Nanobody substitutions against an Arm DNA-binding domain-containing protein

The target was an Arm DNA-binding domain-containing protein from Rikenellaceae, and the sequence used may represent just one domain of it. The site was mostly a helical face, bordered by a short strand. The binder was a nanobody (VHH) of 123 residues.

Target sequence: INAVFRKDRLNNQNAAPVHLRLTQNRKLKHISTGVTLNINEWDFENQRVKGQTPELQALQLRIDTKINDRRRKIKRSEALAVNIGNKNCG

Starting nanobody: EVQLVESGGGLVQPGGSLTLSCAASGFTISNKLVAWYRQAPGKKRELVAGIHGDGSTAYMDSVKGRFTISRDNAKNSVYLQMNSLRAEDTAVYYCATENPGIRLPGNRISLLWGQGTLVTVSS

Predicted starting complex, target first:
Amino acid sequence: INAVFRKDRLNNQNAAPVHLRLTQNRKLKHISTGVTLNINEWDFENQRVKGQTPELQALQLRIDTKINDRRRKIKRSEALAVNIGNKNCG
Amino acid sequence: EVQLVESGGGLVQPGGSLTLSCAASGFTISNKLVAWYRQAPGKKRELVAGIHGDGSTAYMDSVKGRFTISRDNAKNSVYLQMNSLRAEDTAVYYCATENPGIRLPGNRISLLWGQGTLVTVSS
């Protein structure tokens, strides 16, 4: 699971949404984070919000909370599979 | 009047624990992103931990496993439980949230700040 800046969805103000990209049920899935950034505000090397202001850090926090929520949901689903005797969920 | 008030700071030895409180007045924080920031002497203010309105949390790497952020909507408050404190955790800790009644273009966040509470970790 990782955050991606959707350059393919730039608007006329050079802004695009940040989505979570993950594999679920053997399919690639994109989930909205609710964050929209200008292209100059995204660090493509590190795949995170670029900048040190507290406001930009708060946007990164919104992304991080969404990642953590999805990781918990995936971990719970794997635990349920183990509880019903399925050992090969990876 | 709209404000955030931090409390719970103090002097503690390394390995000790403190609980910081952030109480909101004049508005409701139950659906808002709330975050703790800290600023050590001579350093920039940095994000420590946050909690979203849906209860999802995130932490900076250096505090994961030691700090826990939580929300109590009945008390209109957010808490930061700090365990296993280290000297490098010494800082003024600030609570911040989305400023009520301010809308910015592009889903920007304007932050409302408390005045801060000092945490000193020293032997």

Numbering is sequential along each chain rather than by an antibody scheme. The target's helical face ran from P54 to R72, and its strand from V35 to N38, with G34 and E41 nearby. All three binder CDR loops and part of the framework met this surface. Every structure and outcome here reflects how a predictive model saw the interface, and none was measured in a laboratory. Each mutant was made from the running best, initially the starting nanobody, and compared with it.

L111D, in CDR3, was predicted to diminish binding severely. The leucine had rested against target P54 and E55, and with aspartate the complex could not be modelled reliably. The substitution probably removed a useful nonpolar surface while putting negative charge beside a glutamate.

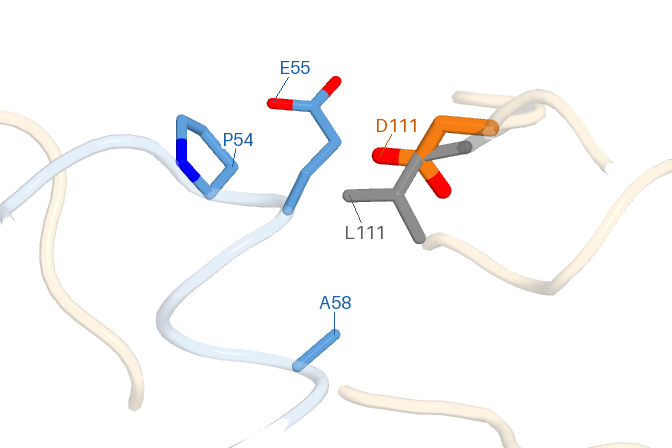
L111D laid onto the earlier pose, with the old side chain gray, the new one orange, and target P54, E55 and A58 blue. Throughout, dashed lines are the polar contacts of just the one model drawn; the text counts only contacts that most of the models share.

T57R, in CDR2, left predicted binding about the same. Both residues hydrogen-bonded to target N68 through their backbone, which may explain why a very different side chain mattered so little.

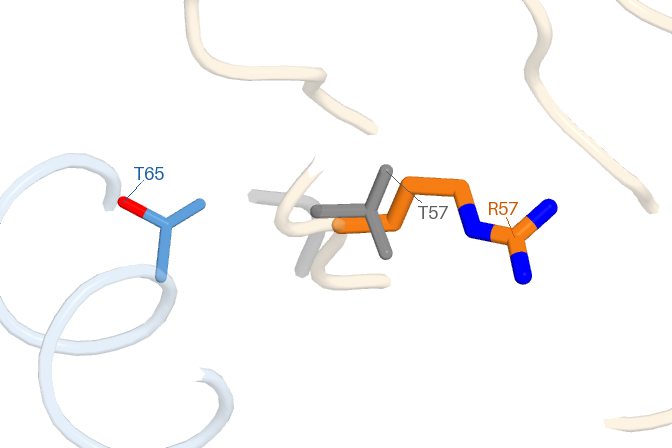
T57R beside target T65.

L111Y gave a far poorer predicted binder. The leucine's packing against target P54 and E55 gave way to an uncertain arrangement of the two proteins. Tyrosine offers plenty of nonpolar surface, so its bulk, flat shape or hydroxyl may have been the obstacle.

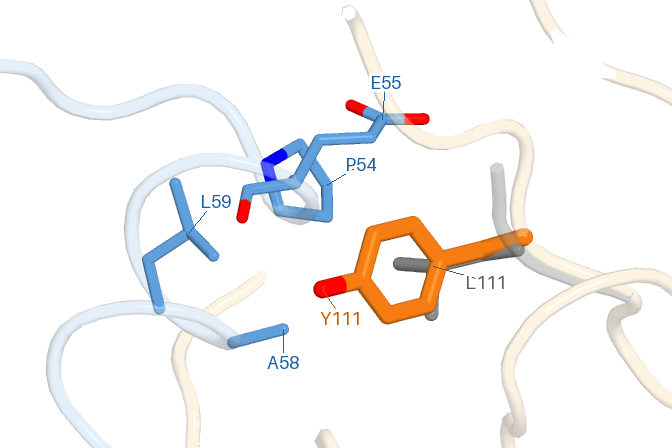
L111Y laid onto the earlier pose, with target P54, E55, A58 and L59.

N107G, in CDR3, was predicted to boost binding and became the running best. The asparagine had hydrogen-bonded to the backbone of target G34. Glycine reached that backbone through its own and also bonded to target R62. Nearby, binder G106 gained a backbone bond to target T36 and binder I109 packed against target R62, although binder T57 lost its bond to target N68. Removing the side chain plausibly let the loop settle closer to the strand.

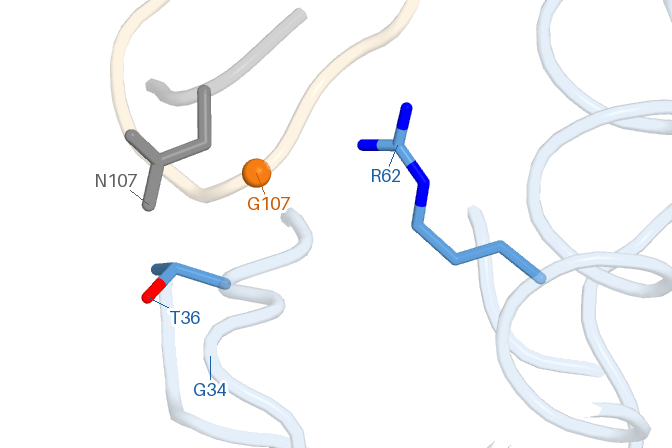
N107G with target G34, T36 and R62.

The CDR3 substitution R108W made a poorer predicted binder. Arginine had formed a salt bridge with target E41, whereas tryptophan only grazed target T36. Backbone bonds from binder G106 to target T36 and from binder G107 to target R62 also disappeared, and new CDR2 contacts apparently did not compensate.

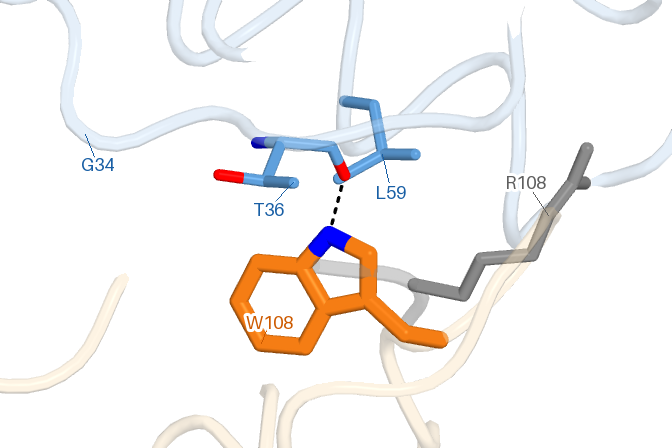
R108W with target G34, T36 and L59, the old binder laid onto the new pose.

G107D was predicted to diminish binding. Aspartate packed against target V35 and hydrogen-bonded to target T36, replacing glycine's bonds to target G34 and R62, while binder G106 lost its bond to the strand. The larger, charged side chain seems to have made its contacts at the expense of a more favorable backbone arrangement.

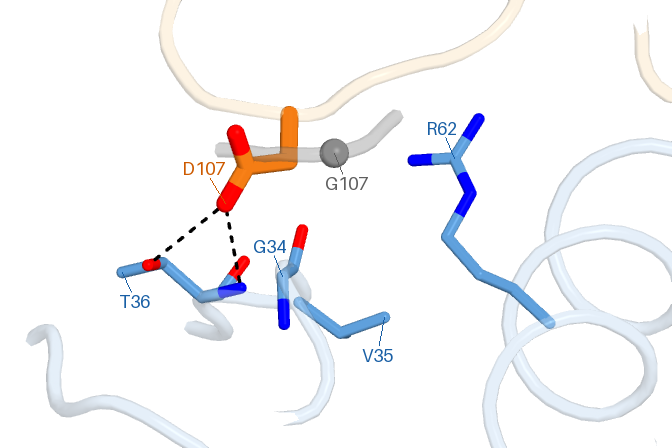
G107D with target G34, V35, T36 and R62.

With R108N, the nanobody was a poorer predicted binder. The short, neutral amide scarcely reached target E41, so the salt bridge was gone, along with the same loop bonds lost with tryptophan. Together these mutants suggested that arginine's length and charge helped position CDR3.

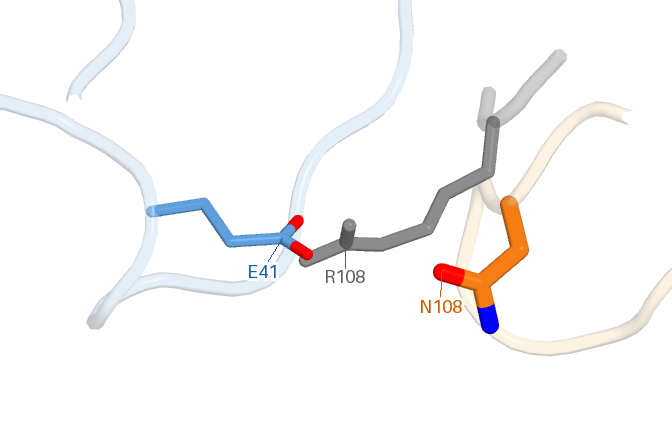
R108N with target E41, the old binder laid onto the new pose.

D54E, in CDR2, had little effect on predicted binding. Aspartate had paired with target R72, while glutamate lay near the similarly charged target D69. New hydrogen bonds, from binder S56 and T57 to target D69 and N68 respectively, may have offset that exchange.

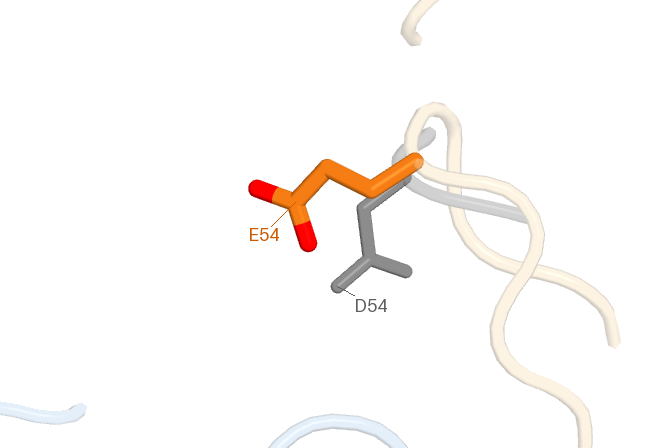
D54E, the old binder laid onto the new pose, with no target residue near enough to draw.

H52D, also in CDR2, produced a better predicted binder and joined N107G in the running best. Histidine had leaned on target T65, whereas aspartate formed salt bridges with target R62 and K66. Binder D54 also paired with that lysine. Negative charge appeared to suit this basic stretch of helix, enough to outweigh losses that included the bridge from binder E98 to target R62 and the bond from binder G106 to target T36.

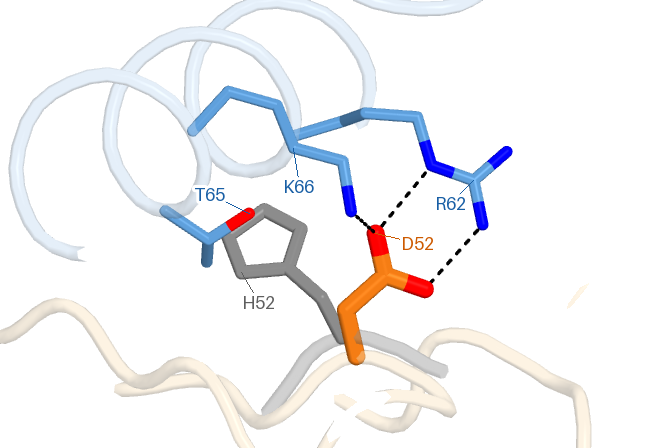
H52D with target R62, T65 and K66, the old binder laid onto the new pose.

Predicted binding held steady with T57S. The backbone bond to target N68 persisted, as it had with arginine, so threonine's methyl group seemed dispensable.

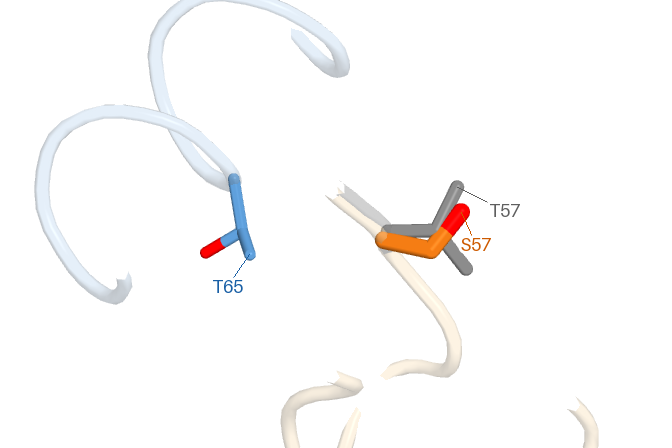
T57S beside target T65.

G50W, in CDR2, was predicted to diminish binding greatly. Glycine had made only glancing contact with target L61 and T65, and the mutant had no dependable placement on the target. Sparse contact does not always mean spare room: an indole ring here probably obstructed the approach of the helix.

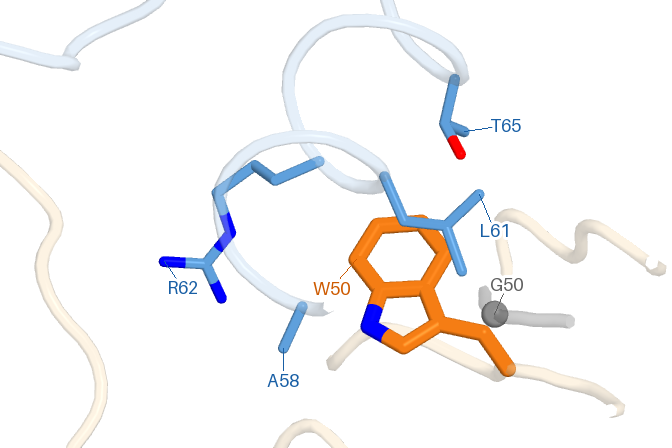
G50W with target A58, L61, R62 and T65.

G106Y, in CDR3, gave a comparable predicted binder. Glycine's backbone, by then bonded to target Q13, was replaced by one bonded to target T36, against which the tyrosine also packed. Binder E98 and R108 regained their bridges to target R62 and E41, but binder D52 and D54 lost theirs to target K66. The gains and losses may have roughly cancelled.

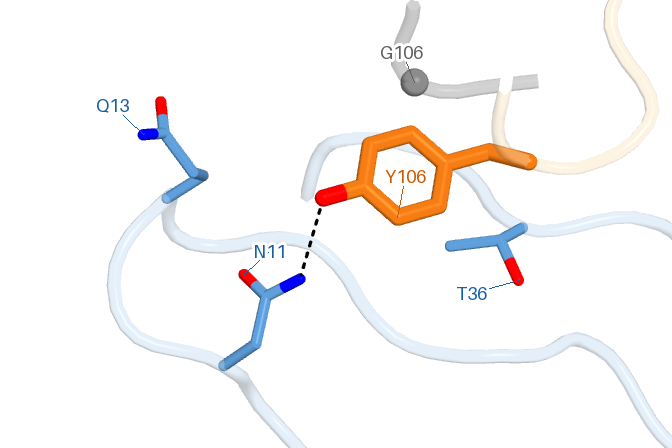
G106Y with target N11, Q13 and T36, the old binder laid onto the new pose.

G107S made no appreciable difference to predicted binding. In this running best, glycine only brushed target T36 and L59. Serine packed against target V35 and bonded to the backbone of target T36. Aspartate had made similar contacts in an earlier background and fared worse, suggesting that a small, neutral side chain was easier to accommodate.

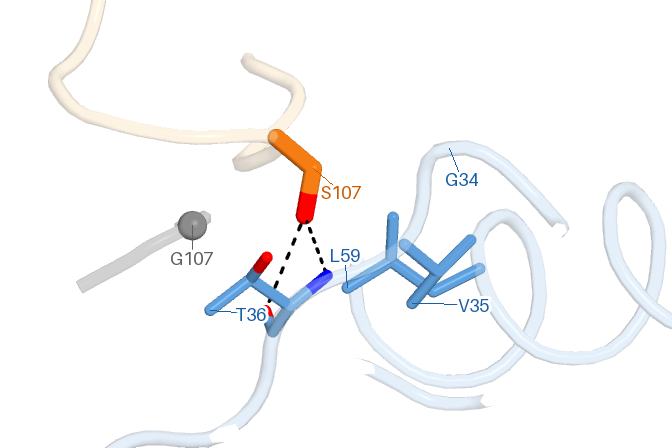
G107S with target G34, V35, T36 and L59.

The mutant combining D52E, D54N and G107A was about level with the running best in predicted binding. Binder E52 kept the bridge to target R62 and traded the one to target K66 for packing and a hydrogen bond with target T65. Binder N54 lacked both aspartate's attraction to target K66 and its repulsion from target D69. Binder A107, like glycine, made little contact. The separate effects could not be untangled.

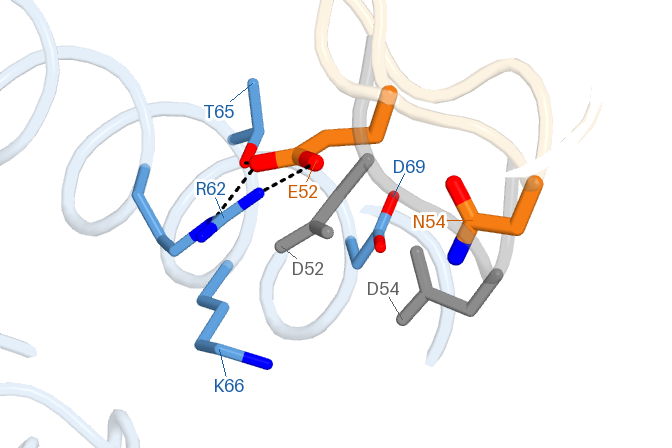
D52E and D54N with target R62, T65, K66 and D69.

Together, L33E, G50Q and I109N made a much poorer predicted binder. L33 in CDR1 had packed against target A58, L61 and R62, I109 in CDR3 against target E55 and L59, and binder G50 had lain at the edge of contact with the helix. No trustworthy model of the complex emerged. Lost hydrophobic packing and crowding at binder position 50 were both plausible causes, but no single substitution could be blamed.

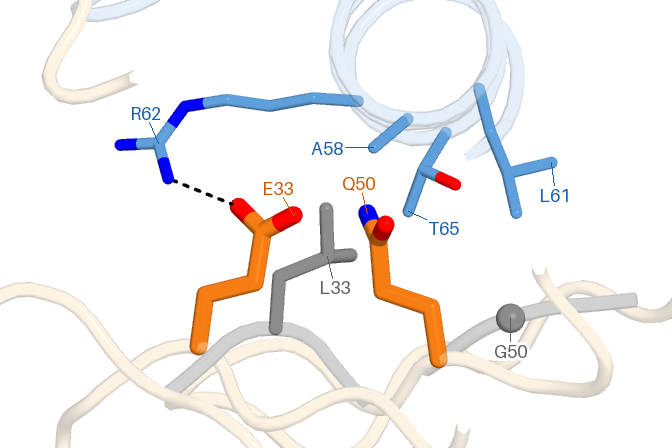
L33E and G50Q with target A58, L61, R62 and T65.

L111S was predicted to diminish binding sharply. Without the leucine against target P54 and E55, the binder again lacked a reliable position. Serine is small and uncharged, so the loss of nonpolar packing appeared damaging even without added bulk or repulsion.

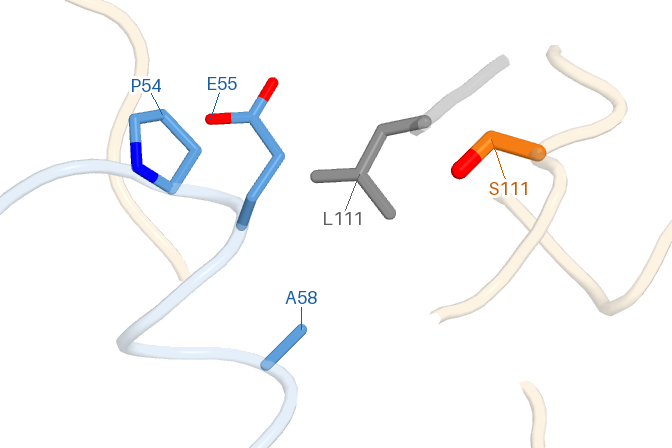
L111S with target P54, E55 and A58.

After D54W, predicted binding was essentially unchanged. Aspartate had bridged to target K66 while lying near target D69, and tryptophan made no lasting contact. Binder D52 also lost its salt bridges and packed against target T65, while binder E98 paired with target R62 again. That may have compensated, but it cautioned against treating any one bridge as essential.

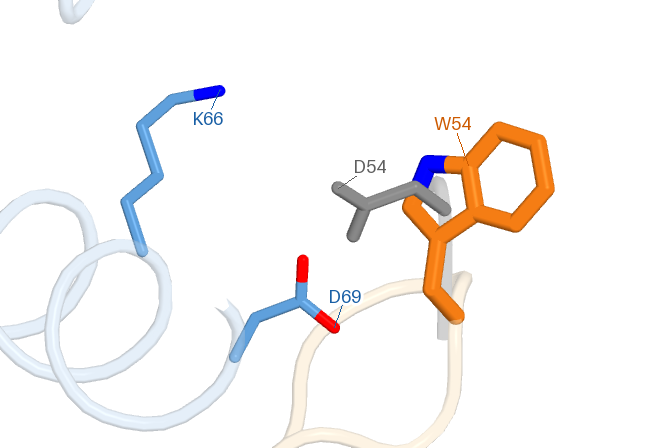
D54W with target K66 and D69.

The combination of D52E, S56I and G106P was predicted to boost binding and became the running best. Binder E52 again bridged to target R62 and engaged target T65 in place of K66. In CDR2, isoleucine extended serine's packing on target T65 to include target D69. Binder P106 bonded through its backbone to target T36 instead of Q13, and binder G107 gained a backbone bond to the same threonine. Broader packing and a stiffer loop could both have helped, though none of these substitutions was tested alone.

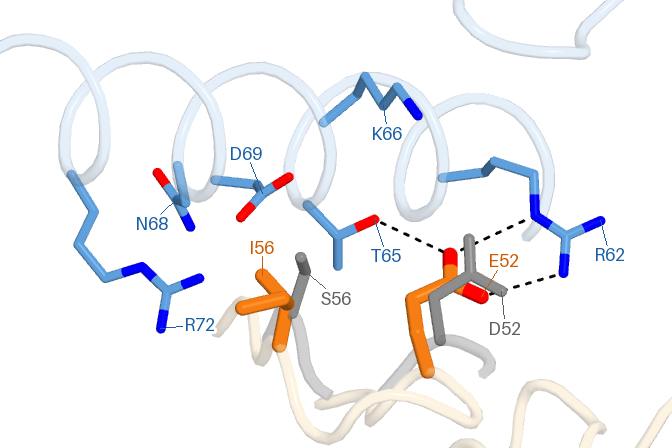
S56I and D52E with target R62, T65, K66, N68, D69 and R72.

L111K yielded a far poorer predicted binder. Where leucine had packed against target P54 and E55, lysine merely skimmed target E55 and A58, and binder I109 lost contact with that glutamate. A complementary charge apparently could not replace a well-fitted aliphatic side chain.

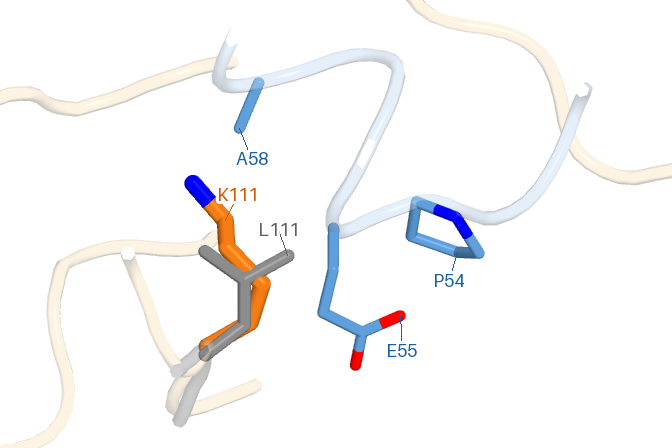
L111K with target P54, E55 and A58.

The best design overall differed from the start by H52E, S56I, G106P and N107G. It was a far better predicted binder than the starting nanobody, with a confidently modelled interface.

Final sequence: EVQLVESGGGLVQPGGSLTLSCAASGFTISNKLVAWYRQAPGKKRELVAGIEGDGITAYMDSVKGRFTISRDNAKNSVYLQMNSLRAEDTAVYYCATENPGIRLPPGRISLLWGQGTLVTVSS

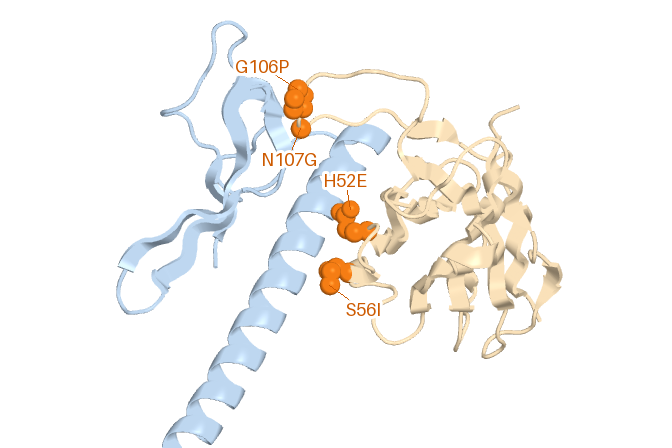
The final complex, with the target pale blue, the binder pale orange and side chains that differ from the start as orange spheres.

The predictions favored a binder that covered the target helix from P54 to L61 with nonpolar side chains. Leucine at binder position 111 was the clearest requirement, since acidic, basic, aromatic and small polar replacements all fared far worse. Binder L33 and I109 and the framework residues Y37, L47 and W113 completed this surface, although their individual contributions were not isolated.

Around that patch, the predictions favored complementary charge and close backbone contact: an acidic residue at binder position 52 facing target R62, arginine at binder position 108 near target E41, and glycine or another small, neutral residue at binder position 107 beside the strand. Binder I56 and P106 were supported only as part of a combination, while binder positions 54 and 57 tolerated varied side chains. The changes to avoid in the binder were replacing L111 or R108, putting asparagine or aspartate at 107, and adding bulk at G50.